# A nanobody against the strand and helix face of a DUF3858 protein

The surface this nanobody covers belongs to a DUF3858 domain-containing protein from Flavobacterium. An exposed strand edge runs beside a helix, with leucine, methionine and tyrosine side chains between them and several glutamates nearby. Every structure and outcome here is a prediction model's view of the interface, not a laboratory measurement.

Target sequence: MLFFLNEKNPFKQEKREYPVDFGFPFAKRYAITITLPDNFEVENLPKSLGLIMEDNLGVFKFDVAVVDKKIQLSMIHQINEAIFPVDKYEMLKEYYKTMIAKQTEKIVLKRI

Starting nanobody: QVQLVESGGGSVQAGGSLRLSCAASGRTISTYAMAWFRQAPGKERENVAVISPRGDLKYYAESVKGRFTISRDNAKNTVYLQMNSLKPEDTAVYYCAAGRGFGPLGWKEDPYSYWGQGTQVTVSS

The two are predicted to dock like this:
């Protein structure tokens, strides 16, 4: 459904022996509006959530709502450090797994 | 194997605060993801907050973000939910749950094998 977002988890190794280096802190922000045809309505929306790393290391926010026949979706993926020590690898792996799973959740429509 | 008992519920005026506790026994919870769910009358049970086994990753439902804080004390085998700026919409039975992994499905009920009996929270206008 959300083909414009990061679709691959870059952290596939079970264990890692050196730091993860993003190069710099960053934020990716997306705002998407989907206008529904008059003969359709939303049957199911993904739930909004906020995912937070310890020590303000990063945050993922996912907000979705229906307003006036429009699905409004906003997303923030923010990493606040360039370099993550090895002991943060499991946290990063789970963060990305969770974020990607959320980004690929379905919006279900039904014909009226 | 793991038994969960919630406490700290009660009645409070809107804008007030409560702190829920979830005491675990039988096994240490240090390897479990822990969650709080809630169920209001006539509604489906919903995830409120989840904390990873190490406590280094947390997530919250949008409806409670900025107001609720999940935390854990693995030495005391206990999980907490600090609820601030309470609203009448927060009125529900709150359940503590434990599951084996944080995972992509951590906001759903399926990963959670152990559940408490629940504690009532009532927020009046």
């Amino acid at each position: 459904m959300l083909f414009f977002l990061n679709e691959k988890n870059p952290f596939k190794q079970e264990k890692r022996e050196y730091p993860v280096d993003f190069g710099f802190p960053f934020a990716k922000r997306y705002a998407i509006t989907i206008t529904l045809p008059d003969n359709f309505e939303v049957e199911n929306l993904p739930k909004s959530l906020g995912l937070i790393m310890e020590d303000n290391l990063g945050v993922f926010k996912f907000d979705v709502a229906v307003v006036d026949k429009k699905i409004q979706l906003s997303m923030i993926h923010q990493i606040n450090e360039a370099i993550f020590p090895v002991d943060k690898y499991e946290m990063l792996k789970e963060y990305y797994k969770t974020m990607i799973a959320k980004q690929t959740e379905k919006i279900v429509l039904k014909r009226i | 194997q793991v038994q969960l008992v919630e406490s700290g519920g009660g009645s409070v005026q809107a804008g007030g605060s409560l702190r829920l506790s979830c005491a675990a026994s039988g096994r240490t919870i240090s390897t479990y993801a822990m969650a709080w769910f809630r169920q209001a009358p006539g509604k489906e049970r919903e995830n409120v907050a989840v904390i990873s086994p190490r406590g280094d990753l947390k997530y919250y439902a949008e409806s409670v973000k900025g107001r609720f804080t999940i935390s854990r004390d693995n030495a005391k085998n206990t999980v907490y939910l600090q609820m601030n700026s309470l609203k009448p919409e927060d009125t529900a039975v709150y359940y503590c749950a434990a599951g084996r992994g944080f995972g992509p499905l951590g906001w759903k009920e399926d990963p959670y094998s152990y559940w408490g009996q629940g504690t009532q929270v009532t927020v009046s206008s």

Numbering is sequential along each chain rather than by an antibody scheme. At the start, binder D56, K58 and Y60 pair backbone to backbone with target E54, I52 and G50, while CDR3 lies against the helix. Each mutant is made from the working design, the best one so far, and compared with it.

## CDR2 against the helix and strand

S52N, in CDR2, gives a better predicted binder. The serine has no steady partner, whereas the asparagine rests against target E94 and hydrogen bonds to it, probably because the longer amide can reach the carboxylate. Binder R54 also rearranges, trading its hydrogen bond to the backbone of target D87 for one to that of E90, lying against E90 and forming a salt bridge with E94. S52N joins the working design.

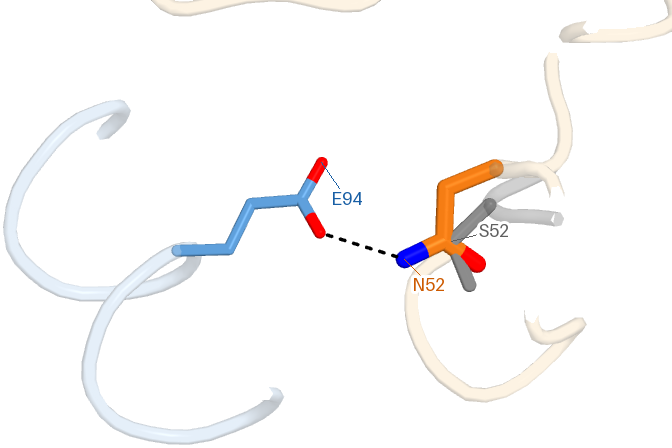
S52N is shown with the old side chain in gray, the new one in orange and target E94 in blue. In every panel, a dashed line is a polar contact in that particular model; the text goes by what most predictions agree on, which may be fewer bonds.

N52D, at the same position, is predicted to impair binding severely. The asparagine's hydrogen bond to target E94 gives way to a complex that cannot be modelled with confidence. Aspartate is nearly the same size, so the likely cause is chemical: it removes the donor and sets one carboxylate against another. N52 stays.

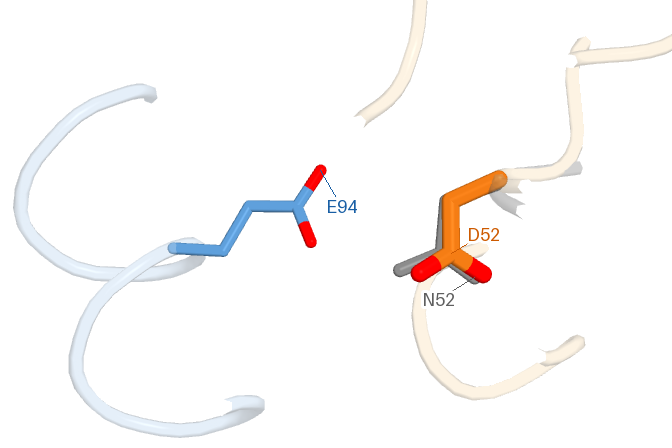
N52D is laid onto the earlier design's pose, beside target E94.

L57Y, further along CDR2, makes a much poorer predicted binder. The leucine nestles between target L51 and M53 on the strand and M91, E94 and Y95 on the helix. The tyrosine mutant has no reliable placement, which suggests that this largely hydrophobic pocket cannot take a long, rigid ring.

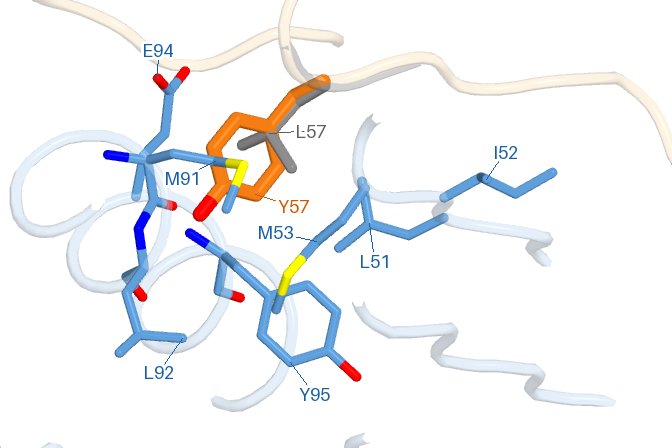
L57Y is laid onto the earlier design's pose, among target L51, I52, M53, M91, L92, E94 and Y95.

## CDR3 beside the helix

With F102T, in CDR3, predicted binding improves greatly. The phenylalanine lies against target L51 and E94, while the threonine makes no steady contact. The gains appear elsewhere: binder Y59 now hydrogen bonds to target E94 and T98 and leans on T98, although binder W107 loses its contact with target E105. The bulky ring may have been keeping Y59 from settling against the helix. F102T is carried forward with S52N.

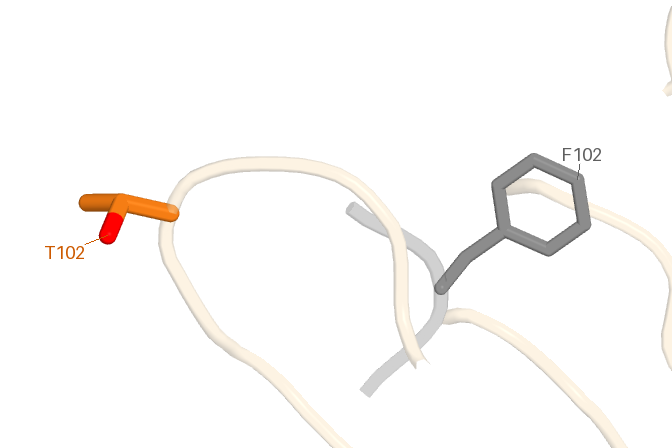
F102T is shown with the old binder laid onto the new pose and no target residue close enough to draw.

## Along CDR2, from the glutamates to the strand edge

The CDR2 mutant D56N is a poorer predicted binder. Both residues pair with the backbone of target E54 and touch E54 and M91, and the amide even removes a negative charge close to target E54 and E94. Binder R54, however, gives up its salt bridge with target E94, along with its packing and backbone hydrogen bond at E90, for a salt bridge with E90. That rearrangement may cost more than the relief of repulsion gains, and D56 stays.

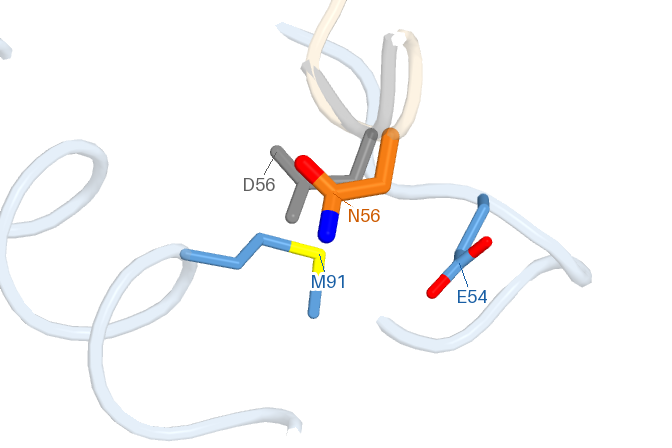
D56N is shown with target E54 and M91.

N52Q greatly impairs predicted binding. Where asparagine hydrogen bonds to target E94, glutamine leaves the binder without a dependable pose. The amide is preserved but sits one methylene further out. Taken with serine and aspartate, this suggests that the position needs a donor of a particular length.

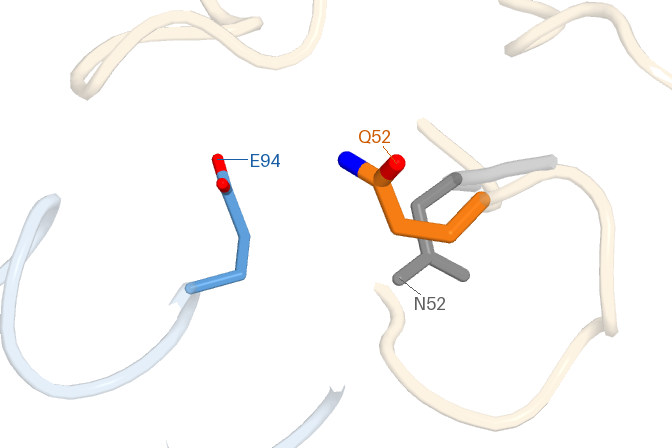
N52Q is shown with target E94.

L57S yields a far poorer predicted binder. The leucine bridges the target's strand and helix, and with serine the model finds no convincing arrangement. A small hydroxyl side chain would presumably leave the space between target L51, M53, M91 and Y95 unfilled.

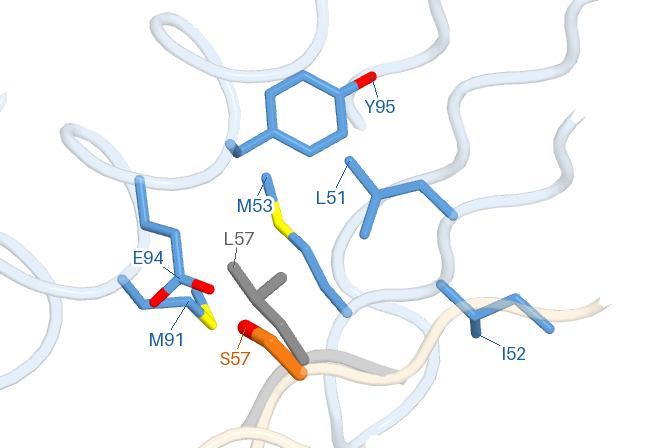
L57S is laid onto the earlier design's pose, among target L51, I52, M53, M91, E94 and Y95.

For L57T, the prediction is a large impairment of binding. No trustworthy pose replaces the leucine's fit in the pocket. Threonine offers a methyl group that serine lacks, but it is still short and polar, and probably cannot reach as far toward the target's methionines.

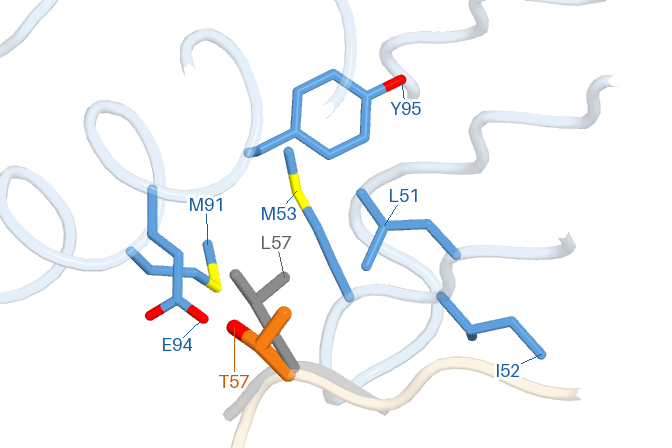
L57T is laid onto the earlier design's pose, with target L51, I52, M53, M91, E94 and Y95 around it.

L57Y comes up again, now alongside F102T, and is a much poorer predicted binder. Once more the nanobody cannot be placed with confidence, so the change in CDR3 does not seem to make the leucine's pocket more tolerant. The working design keeps L57.

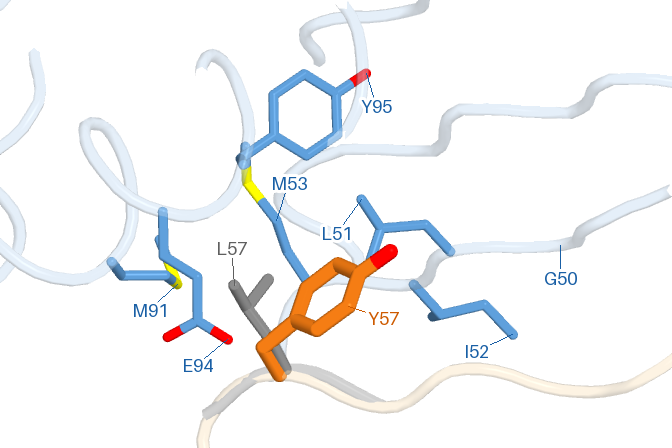
L57Y is laid onto the earlier design's pose, near target G50, L51, I52, M53, M91, E94 and Y95.

R54Y, in CDR2, is predicted to impair binding sharply. The arginine lies along target E90, hydrogen bonds to its backbone and forms a salt bridge with target E94, whereas the mutant's position on the target is uncertain. A neutral ring cannot supply that salt bridge, which is plausibly a serious loss on so acidic a patch.

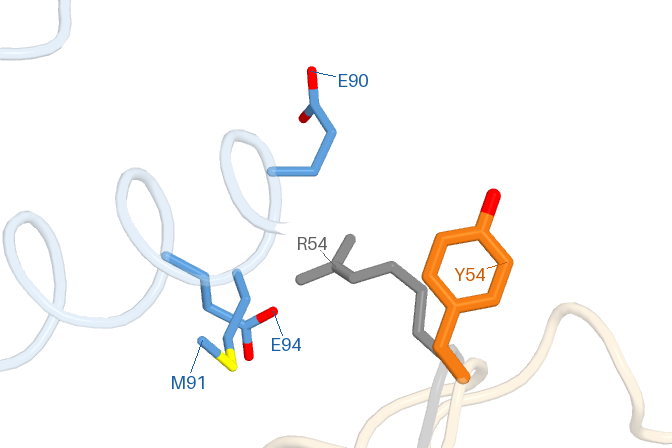
R54Y is laid onto the earlier design's pose, beside target E90, M91 and E94.

K58E, also in CDR2, produces a far poorer predicted binder. The lysine's only steady contact is a backbone pairing with target I52, which glutamate could in principle keep, yet no reliable complex emerges. The contacts do not explain this. One possibility is that reversing the charge makes CDR2 too negative for the nearby target glutamates.

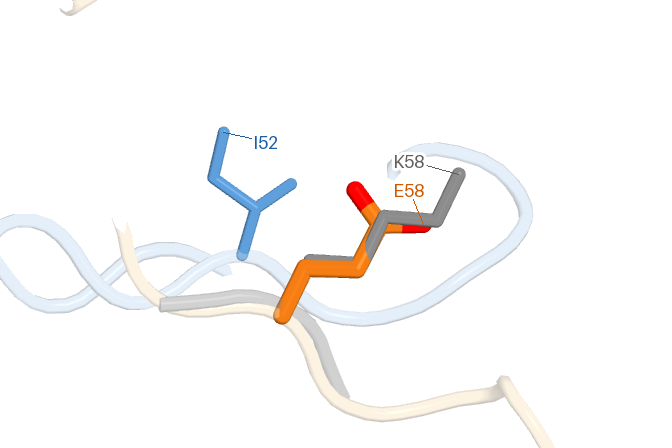
K58E is laid onto the earlier design's pose, next to target I52.

## CDR3 near target E94

G106I, in CDR3, is predicted to improve binding. The glycine has no steady contact and the isoleucine only grazes target E94, while binder K65 no longer sits close to the like charge of target K61. These small changes hardly account for the result, though a branched residue in place of glycine might steady the loop. G106I enters the working design.

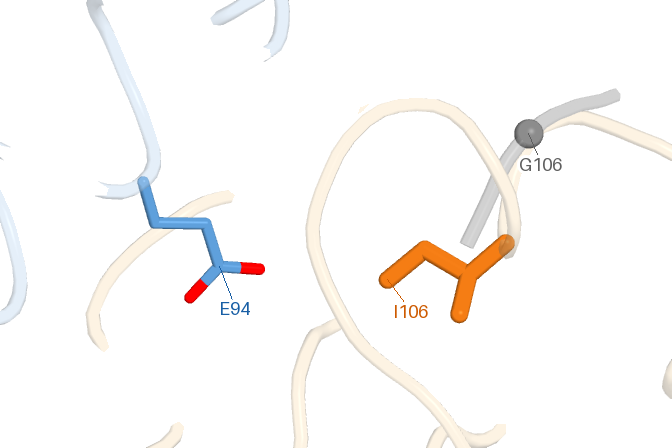
G106I is shown with target E94.

T102I makes the nanobody a much poorer predicted binder. In the current working design the threonine rests against target E94, whereas the isoleucine just brushes target K97. The rest of CDR3 loosens: G103 loses its backbone hydrogen bond to target E94, P104 its contact with target T98, and W107 its hydrogen bond to the backbone of target S48. Binder E62 gains a contact with S48, but binder K65 is again close to target K61. Together with the phenylalanine, this suggests that larger hydrophobic residues fit poorly here.

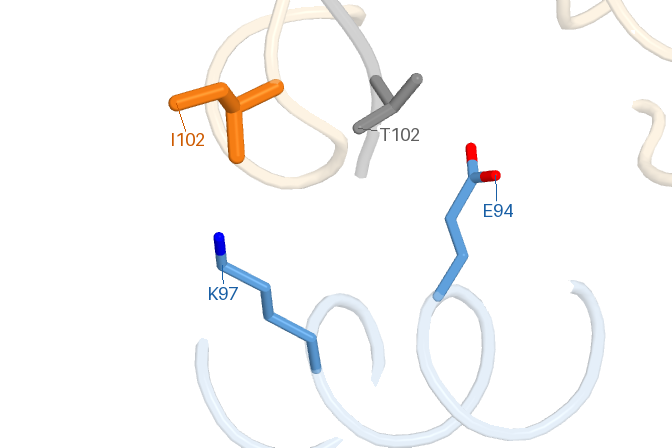
T102I is shown with target E94 and K97.

## The end of CDR2 along the strand

Y59R impairs predicted binding by a wide margin. The tyrosine spans target L49, L51 and T98 and hydrogen bonds to T98, while the arginine lies against target I52 in a shifted pose. Binder N52 loses its hold on target E94, and binder R54 its hydrogen bond to the backbone of target E90. A ring against the leucines and a hydroxyl toward the helix probably help set the whole binder's orientation.

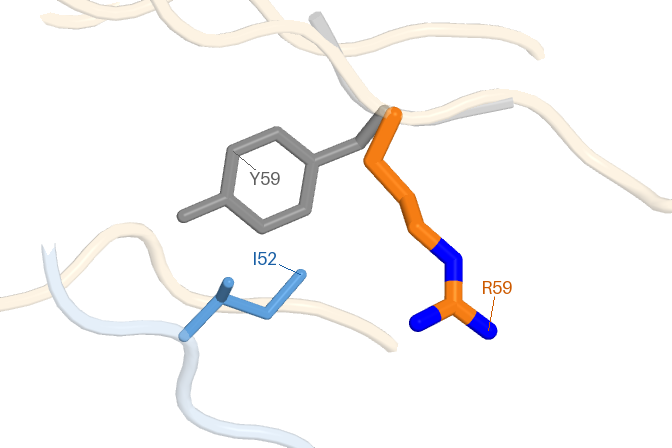
Y59R is shown near target I52, with the old binder laid onto the new pose.

K58R leaves predicted binding about the same. Arginine keeps the backbone pairing with target I52, and binder K65 picks up a contact with target K61. One long, positive side chain apparently serves as well as the other, and the working design retains lysine.

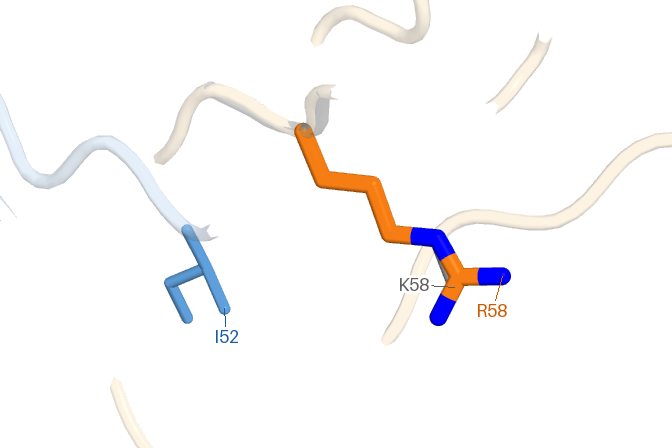
K58R is shown with target I52.

The K58N mutant is a far poorer predicted binder. Lysine's pairing with target I52 uses only the backbone, yet with asparagine the binder has no well-defined placement, so the contacts again offer no explanation. Since arginine is tolerated and glutamate is not, positive charge may matter here, perhaps along with a side chain suited to an extended strand.

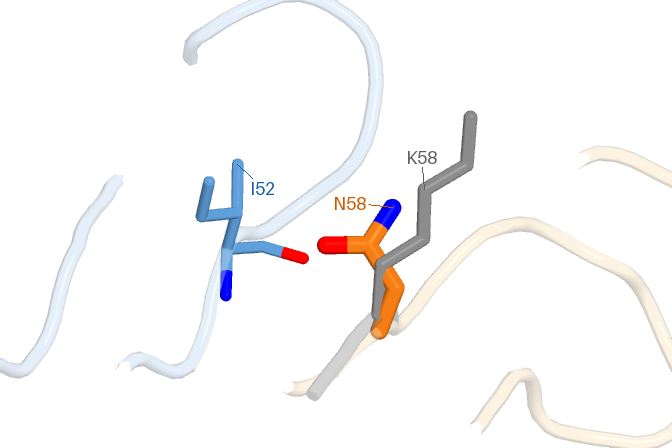
K58N is laid onto the earlier design's pose, next to target I52.

## The CDR3 backbone on the helix

G103M is predicted to impair binding heavily. The glycine's backbone hydrogen bonds to target E94, while the methionine finds no lasting partner. Binder P104 also comes away from target K97 and T98, and binder W107 loses its hydrogen bond to the backbone of target S48. Glycine probably permits a close approach or a backbone turn that methionine cannot.

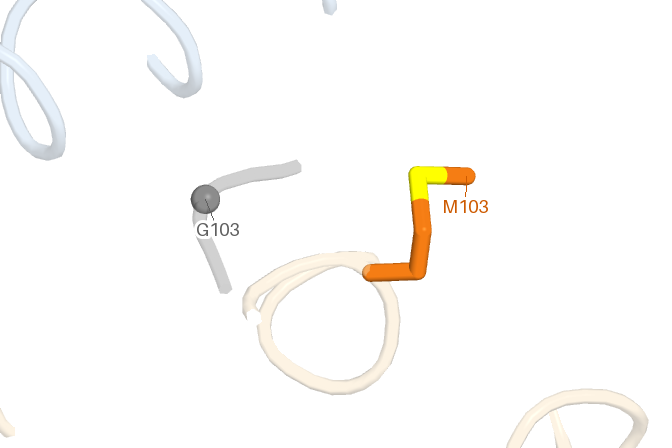
G103M is shown with the old binder laid onto the new pose and no target residue close enough to draw.

## The interface as a whole

The best design carries the mutations S52N, F102T and G106I. It is a far better predicted binder than the starting nanobody, and its interface is modelled with confidence.

Final nanobody: QVQLVESGGGSVQAGGSLRLSCAASGRTISTYAMAWFRQAPGKERENVAVINPRGDLKYYAESVKGRFTISRDNAKNTVYLQMNSLKPEDTAVYYCAAGRGTGPLIWKEDPYSYWGQGTQVTVSS

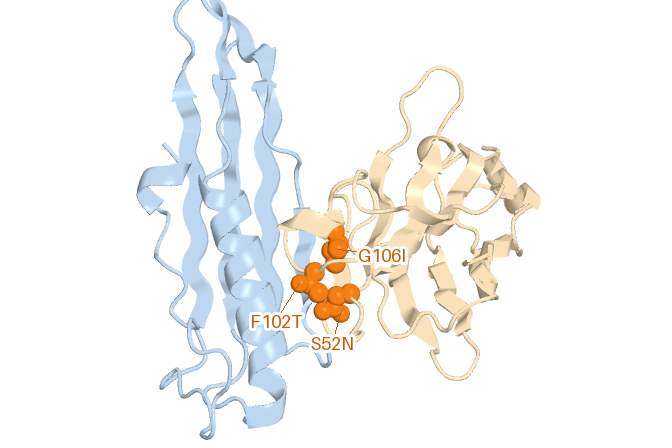
The final complex is shown with the target in pale blue, the binder in pale orange and the side chains that differ from the start as orange spheres.

The predictions favor a binder that pairs with the target's strand edge through the backbones of positions 56, 58 and 60, then reaches across to the helix. Leucine at binder position 57 fills the hydrophobic pocket, and tyrosine at 59 links target L49 and L51 to T98. Around target E90 and E94, they favor asparagine at binder position 52 and arginine at 54, with aspartate preferred to asparagine at 56 and either lysine or arginine at 58. In CDR3 they favor a small, polar threonine at 102, glycine at 103 and isoleucine over glycine at 106. Binder P104 and W107 add contacts, though neither is varied here.

On the same predictions, the things to avoid in the binder are an acid or a longer amide at 52, loss of positive charge at 54 or 58, tyrosine or small polar residues at 57, arginine at 59, and hydrophobic bulk at 102 or 103.